# Side-chain replacements in a minibinder against a DUF2442 protein

The site on this DUF2442 domain-containing protein from Bacillota posed a mixed chemical problem. An exposed strand edge offered backbone hydrogen bonds, while a neighboring helix presented nonpolar surface interspersed with polar side chains. An 82-residue minibinder had to accommodate both. All structures here were computed, so every effect on binding is a prediction, not a measurement.

Target sequence: MVQIKEVIPQEDYLLEVILNNGSSISLNMKSRLNTVRFRMLADQEFFRKVTSDGRFVSWGDEVEISVSEVFQLAQK

Starting binder: SNNKDATVKLSRKSLLEVLDLYENGGPASFRDAIRAVAARMIGEHGQPVEDEFVKRLGQKAFDNAVEHREEYADIIPPSYLQ

A model of the two together, with the target as the first chain:
Amino acid sequence: MVQIKEVIPQEDYLLEVILNNGSSISLNMKSRLNTVRFRMLADQEFFRKVTSDGRFVSWGDEVEISVSEVFQLAQK
Amino acid sequence: SNNKDATVKLSRKSLLEVLDLYENGGPASFRDAIRAVAARMIGEHGQPVEDEFVKRLGQKAFDNAVEHREEYADIIPPSYLQ
């Protein structure tokens, strides 16, 4: 099963998601900051506090995306 | 249109799997082989594998491979990335 190995917050709201198979996905979250779901990420200090447990990308208990959603965002 | 909101980079191991699939005659093109490998990866997470979803994700992986063609020249013939 493919899982998240590491998440790396980068400049200008880019998020690099590294998978345990070595593949990676770079998501530009900037275009999504106007949505209710992701508006809290506009605070750069909050954005940089991203973590992952392998199955989810999380910003505290407030914002969470699954691996499935990472793929969904990547194809848009 | 090519949306720069996300990039998808397949690992060298995944690209070798793509190469093996393509050279054993399944897919009609290397791009289609990339789509097949991407679909397998998505399907392992329980997502419905919609044709348009797979096409878009696979296209991003193919575009990334094309952009980094020189990096992969030791394993993927450049003509496959056209």
């Amino acid at each position: 099963m493919v899982q998240i190995k590491e998440v790396i917050p980068q400049e200008d709201y880019l998020l690099e998601v590294i998978l345990n198979n070595g593949s990676s996905i770079s998501l530009n979250m900037k275009s999504r900051l106007n949505t209710v779901r992701f508006r809290m990420l506009a605070d750069q200090e909050f954005f940089r506090k991203v973590t992952s447990d392998g199955r989810f990308v999380s910003w505290g208990d407030e914002v969470e995306i699954s691996v499935s959603e990472v793929f969904q965002l990547a194809q848009k | 249109s090519n949306n720069k909101d996300a990039t998808v980079k397949l690992s060298r191991k995944s690209l070798l799997e793509v190469l093996d699939l393509y050279e054993n005659g399944g897919p009609a093109s290397f791009r289609d082989a990339i789509r097949a490998v991407a679909a397998r990866m998505i399907g392992e997470h329980g997502q419905p594998v919609e044709d348009e979803f797979v096409k878009r994700l696979g296209q991003k992986a193919f575009d990334n491979a094309v952009e980094h063609r020189e990096e992969y020249a030791d394993i993927i013939p450049p003509s496959y990335l056209q």

In the starting model, the binder's strand paired with the target's strand around S24 and S26, and its second and third helices faced the target helix carrying F71, A74 and Q75. Each replacement was made in the binder and compared with the working design, the best sequence up to that point.

## Design 1: K60R

K60R was predicted to bind more weakly than the start. In the binder's third helix, lysine had rested against target A74 and Q75 and hydrogen-bonded to the K76 backbone. Arginine bonded to the backbones of A74 and K76 but gave up the packing, suggesting that extra hydrogen bonding did not compensate for a poorer fit.

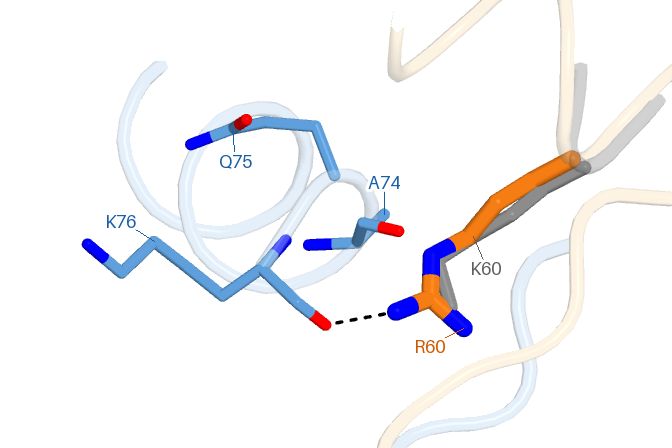
K60R beside target A74, Q75 and K76, with the old side chain in gray, the new one in orange and target residues in blue. Dashes in these pictures mark polar contacts in a single prediction; the description keeps to bonds found in a majority of the models.

## Design 2: R56N

R56N left predicted binding about the same, and the start remained the working design. Like arginine, asparagine at this third-helix position touched and hydrogen-bonded to target Q75, so a positive charge seemed unnecessary. Binder K60 lost its bond to the target K76 backbone without evident cost.

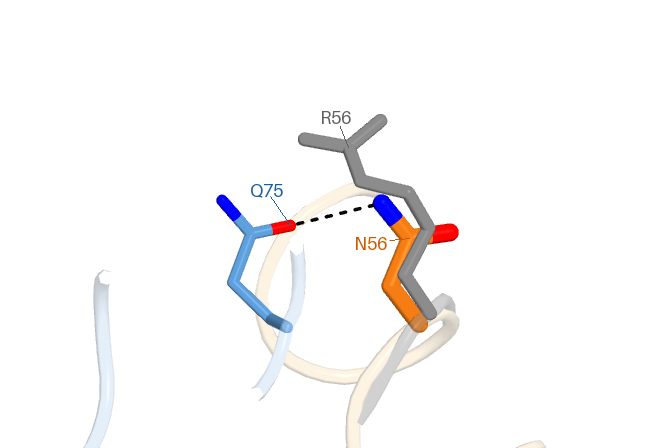
R56N shown with target Q75.

## Design 3: K60Q

With K60Q, the binder was predicted to bind far more weakly. The complex could not be modeled reliably, leaving no new contacts to compare with those of lysine. Given the arginine result, both the charge and the slender shape of lysine may have suited the end of the target helix.

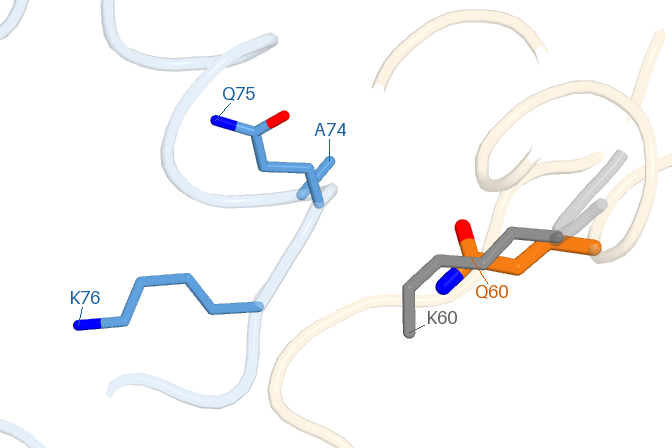
K60Q near target A74, Q75 and K76.

## Design 4: F53M

F53M was predicted to bind more tightly and became the working design. Methionine in the third helix lay against target F71, Q72 and Q75, as phenylalanine had, but its flexible chain perhaps fitted more easily. In the binder's second helix, M41 moved from target F71 to L19, E44 gained a backbone hydrogen bond with target V2, and H45 reached target S68.

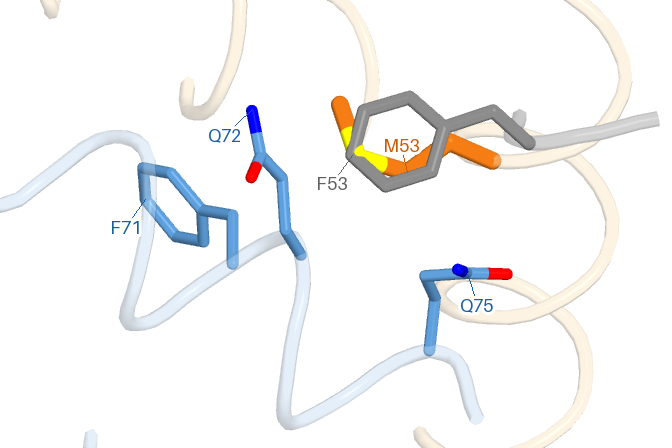
F53M facing target F71, Q72 and Q75.

## Design 5: L57V

L57V made little difference to predicted binding and was not kept. Leucine in the third helix had spanned target F71, A74 and Q75, whereas the shorter valine reached only Q75. New contacts from binder M41 to target F71 and from binder K60 to target K76 may have offset the loss.

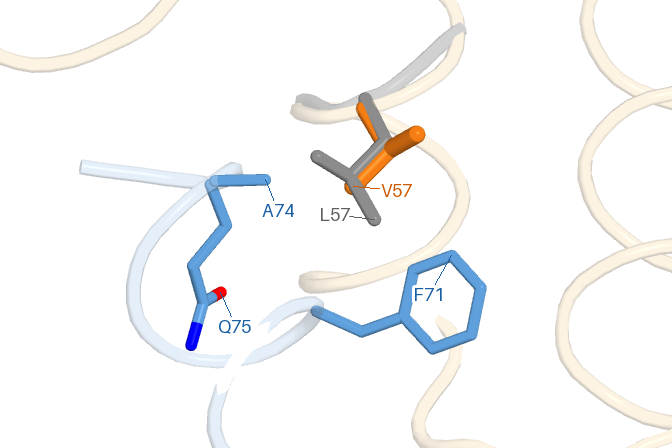
L57V alongside target F71, A74 and Q75.

## Design 6: M53L

The M53L design was predicted to bind about as tightly, so methionine stayed. Leucine retained target Q72 and Q75 but lost F71, and the hydrogen bonds from binder E44 to target V2 and binder R56 to target Q75 disappeared. The contacts did not explain this tolerance, although both nonaromatic side chains apparently suited the position.

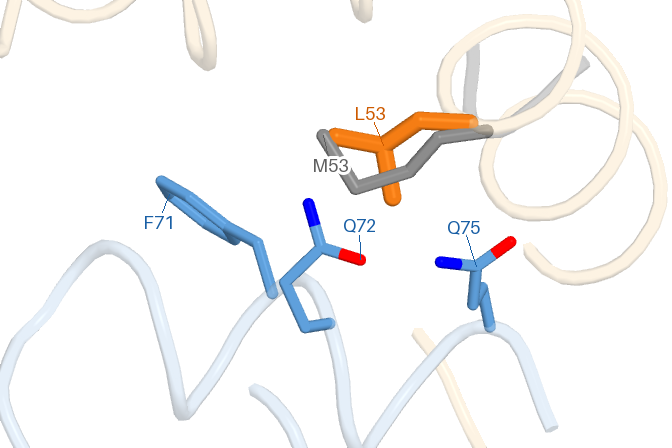
M53L with target F71, Q72 and Q75.

## Design 7: T7H

T7H was predicted to bind more weakly. On the binder's strand, histidine preserved threonine's backbone pairing with target S26 and added packing there. Binder N3 and D5 also gained contacts with target K76 and N28, respectively, while binder E44 lost its bond to target V2. These changes gave no clear cause, and showed that added contacts need not improve a prediction.

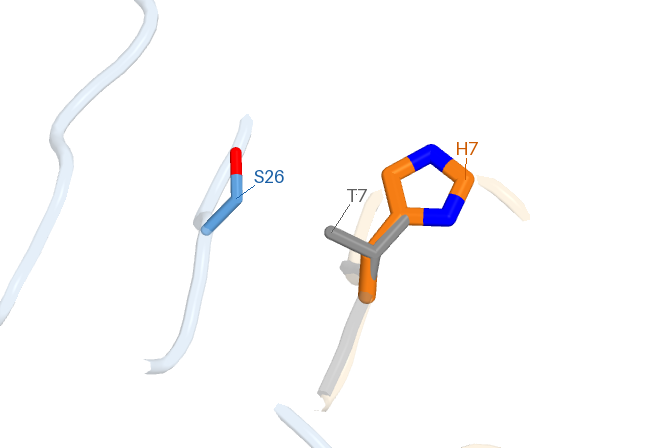
T7H across from target S26.

## Design 8: I42Y

The binder carrying I42Y was predicted to bind more weakly. Tyrosine in the second helix met target F71, as isoleucine had. Binder M41 gained contact with target V2 and F71, but binder E44 lost its bond to V2 and binder H45 left target S68. The larger ring may have disturbed how this helix sat.

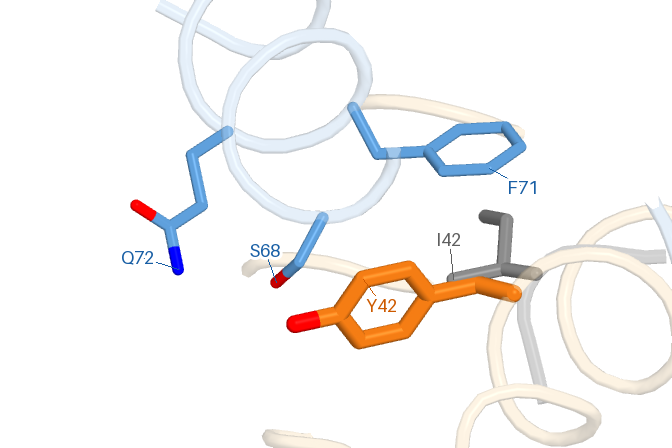
I42Y among target S68, F71 and Q72.

## Design 9: L57Y

L57Y was predicted to bind far more weakly. No dependable bound arrangement emerged, so the cause remained uncertain. One plausible reading was that the space leucine occupied between target F71, A74 and Q75 could accept the smaller valine but not a bulky aromatic ring.

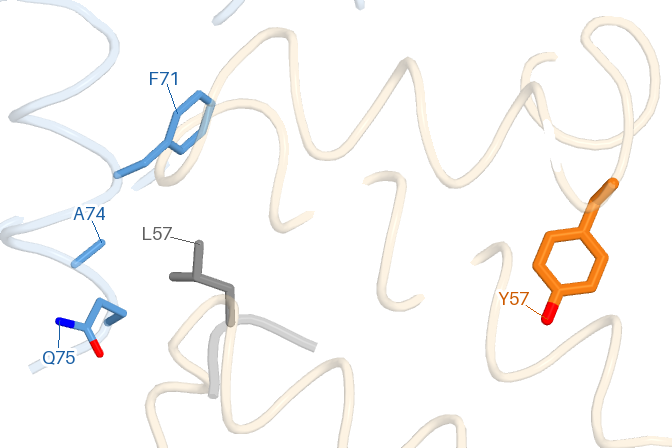
L57Y laid onto the earlier design's pose, with target F71, A74 and Q75.

## Design 10: I42E

With I42E, the design was predicted to bind far more weakly. Glutamate still touched target F71, probably at the cost of shielding a charge from water where isoleucine had supplied hydrocarbon. Binder M41 shifted from target L19 to F71, binder M53 lost F71, and binder E44 lost its bond to target V2.

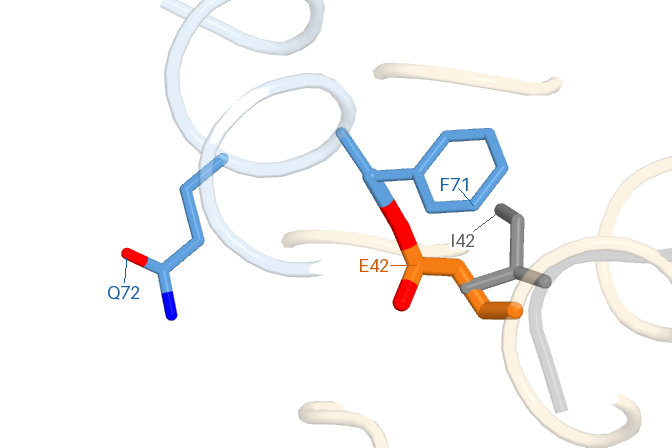
I42E next to target F71 and Q72.

## Design 11: S11Y

S11Y was predicted to bind far more weakly. In the loop after the binder's strand, serine had hydrogen-bonded to the backbone of target N21, touched G22 and bonded through its own backbone to S23. Tyrosine lay against G22 and S23 without those bonds, suggesting that this spot needed a small polar residue.

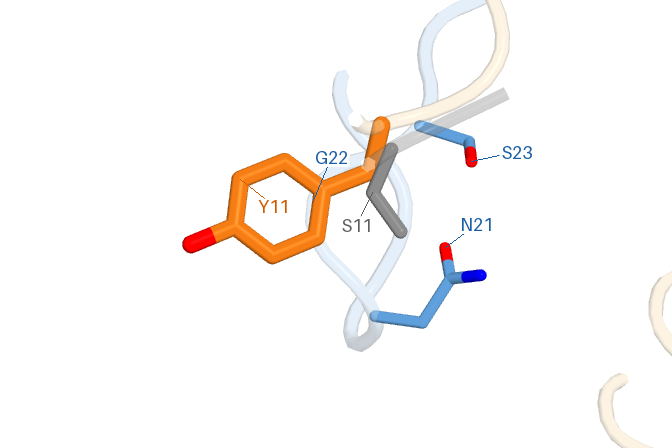
S11Y beside target N21, G22 and S23.

## Design 12: S14V

The S14V design was predicted to bind more tightly, and the replacement joined F53M in the working design. Serine in the first helix had only grazed target N21 and S23, whereas valine settled against N21. That closer fit plausibly accounted for the gain, even though binder M41, E44 and H45 lost contacts with target L19, V2 and S68, respectively.

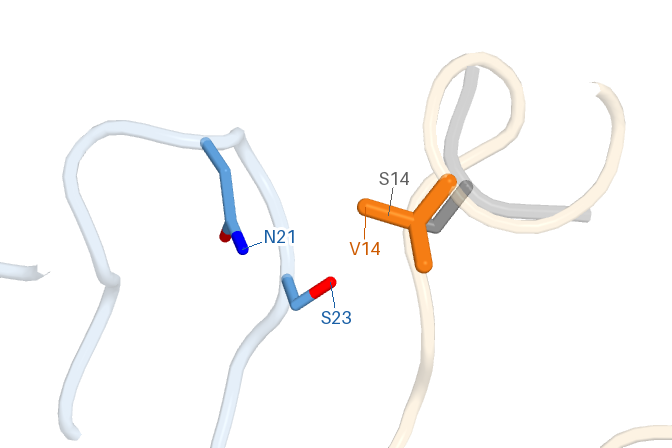
S14V near target N21 and S23.

## Design 13: L57S

L57S was predicted to bind far more weakly. Leucine had covered target F71, A74 and Q75, but serine scarcely reached F71 and Q75, and binder R56 lost its hydrogen bond to Q75. Together with valine and tyrosine, this pointed to a need for moderate nonpolar bulk.

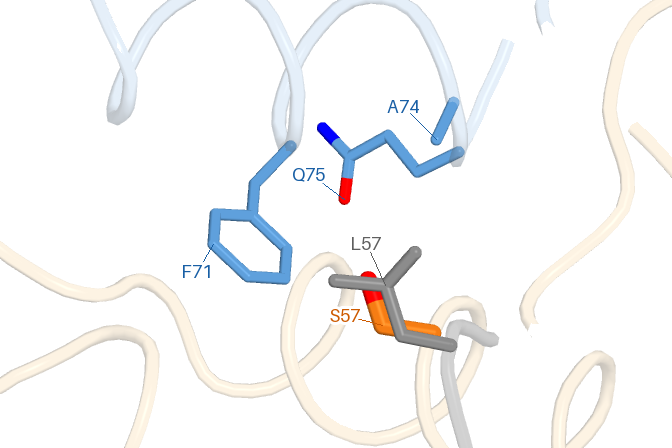
L57S facing target F71, A74 and Q75.

## Design 14: H45A

With H45A, the binder was predicted to bind far more tightly, making S14V/H45A/F53M the working design. Histidine in the second helix had by then contacted only target V67, while alanine nestled against target V2 and F71. Binder E44 gained packing and a backbone bond with V2, and binder Q47 met target Q72. Removing bulk probably let the helix seat more closely.

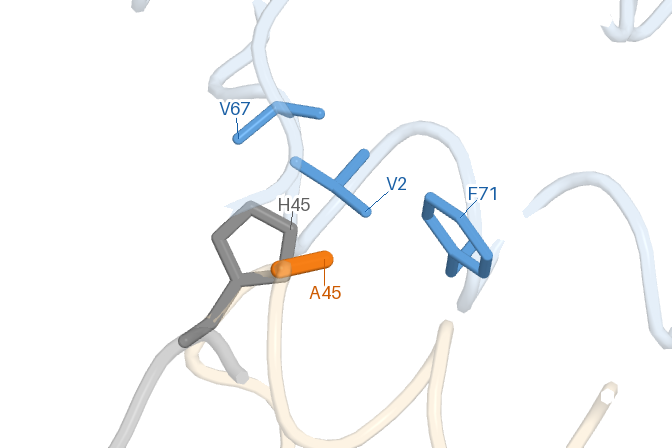
H45A among target V2, V67 and F71.

## Design 15: L10Y

Predicted binding was essentially unchanged by L10Y, which was not carried forward. Both leucine and tyrosine at this binder loop position merely brushed target S23, so the side chain seemed to contribute little to the interface.

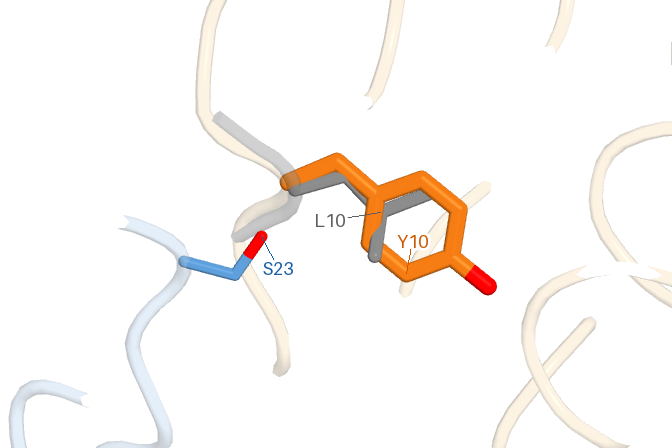
L10Y shown with target S23.

## Design 16: R56L

R56L was predicted to bind far more weakly. Arginine had touched and hydrogen-bonded to target Q75, but leucine made no lasting contact. Binder E44 and A45 also lost interactions at the target's N-terminus. Since asparagine had been tolerated in an earlier background, polarity appeared more important here than charge.

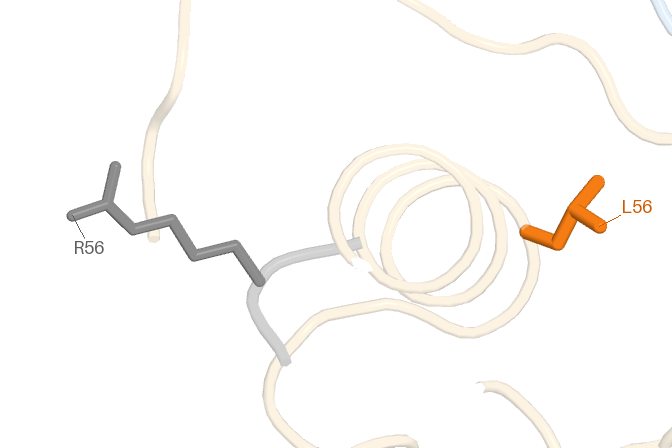
R56L with the old binder laid onto the new pose and no target residue close enough to draw.

## Design 17: I42F

The I42F design was predicted to bind far more weakly. Phenylalanine kept isoleucine's contact with target F71 and added Q75, whose backbone also gained a bond from binder R56. However, target V2 lost its bond to binder E44 and its contact with binder A45. As with tyrosine, a ring may have unseated the second helix.

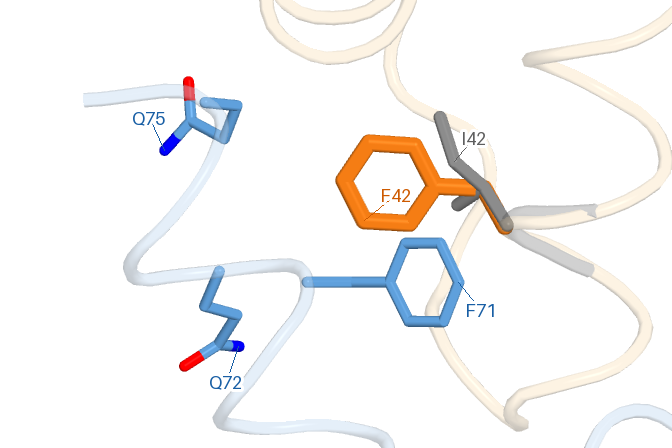
I42F alongside target F71, Q72 and Q75.

## Design 18: N2Q

N2Q was predicted to bind about as tightly as the working design and was not kept. Neither amide side chain engaged the target consistently from the binder's N-terminal loop, which fitted the lack of effect.

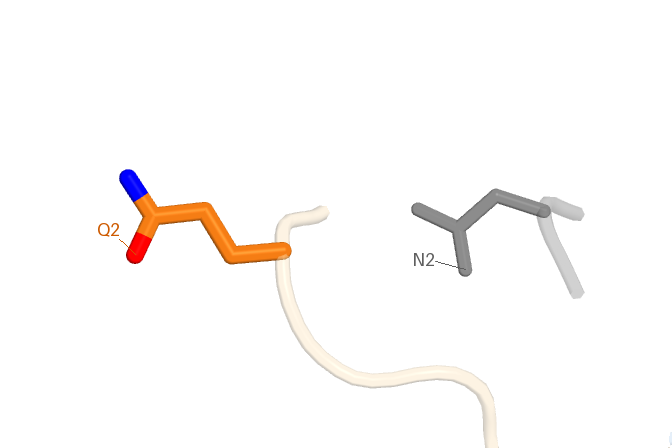
N2Q with the old binder laid onto the new pose and no target residue near enough to show.

## The overall best design

The best design carried S14V/H45A/F53M and was predicted to bind far more tightly than the start, with a confidently modeled interface.

Final binder: SNNKDATVKLSRKVLLEVLDLYENGGPASFRDAIRAVAARMIGEAGQPVEDEMVKRLGQKAFDNAVEHREEYADIIPPSYLQ

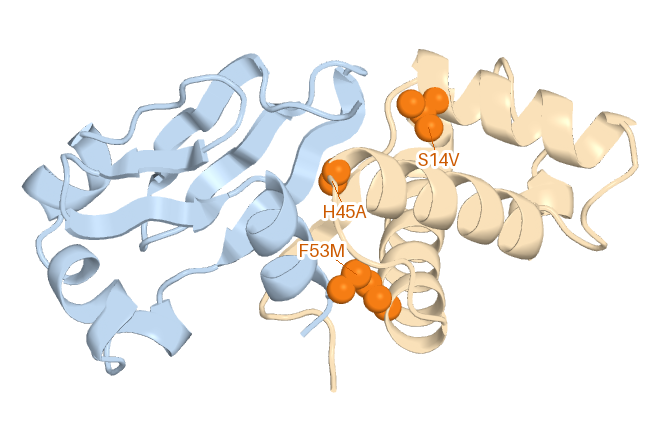
The whole final complex, with the target in pale blue, the binder in pale orange and the S14V/H45A/F53M side chains as orange spheres.

## What this target wants from a binder

Along the target's strand edge, the predictions favored backbone pairing through binder D5, T7 and K9, followed by a small hydrogen-bonding serine at position 11 and a compact valine at 14 against target N21. Histidine at binder position 7 and especially tyrosine at 11 were choices to avoid.

Around target F71, they favored nonpolar, nonaromatic binder side chains: isoleucine at 42, alanine at 45, methionine or leucine at 53, and leucine or valine at 57. Rings fared worse at each of these positions, as did a negative charge at 42 and serine at 57.

Near target Q75, the predictions favored a polar hydrogen-bonding side chain at binder position 56, arginine or asparagine rather than leucine. At binder position 60, they favored lysine over arginine and, by a wide margin, over glutamine.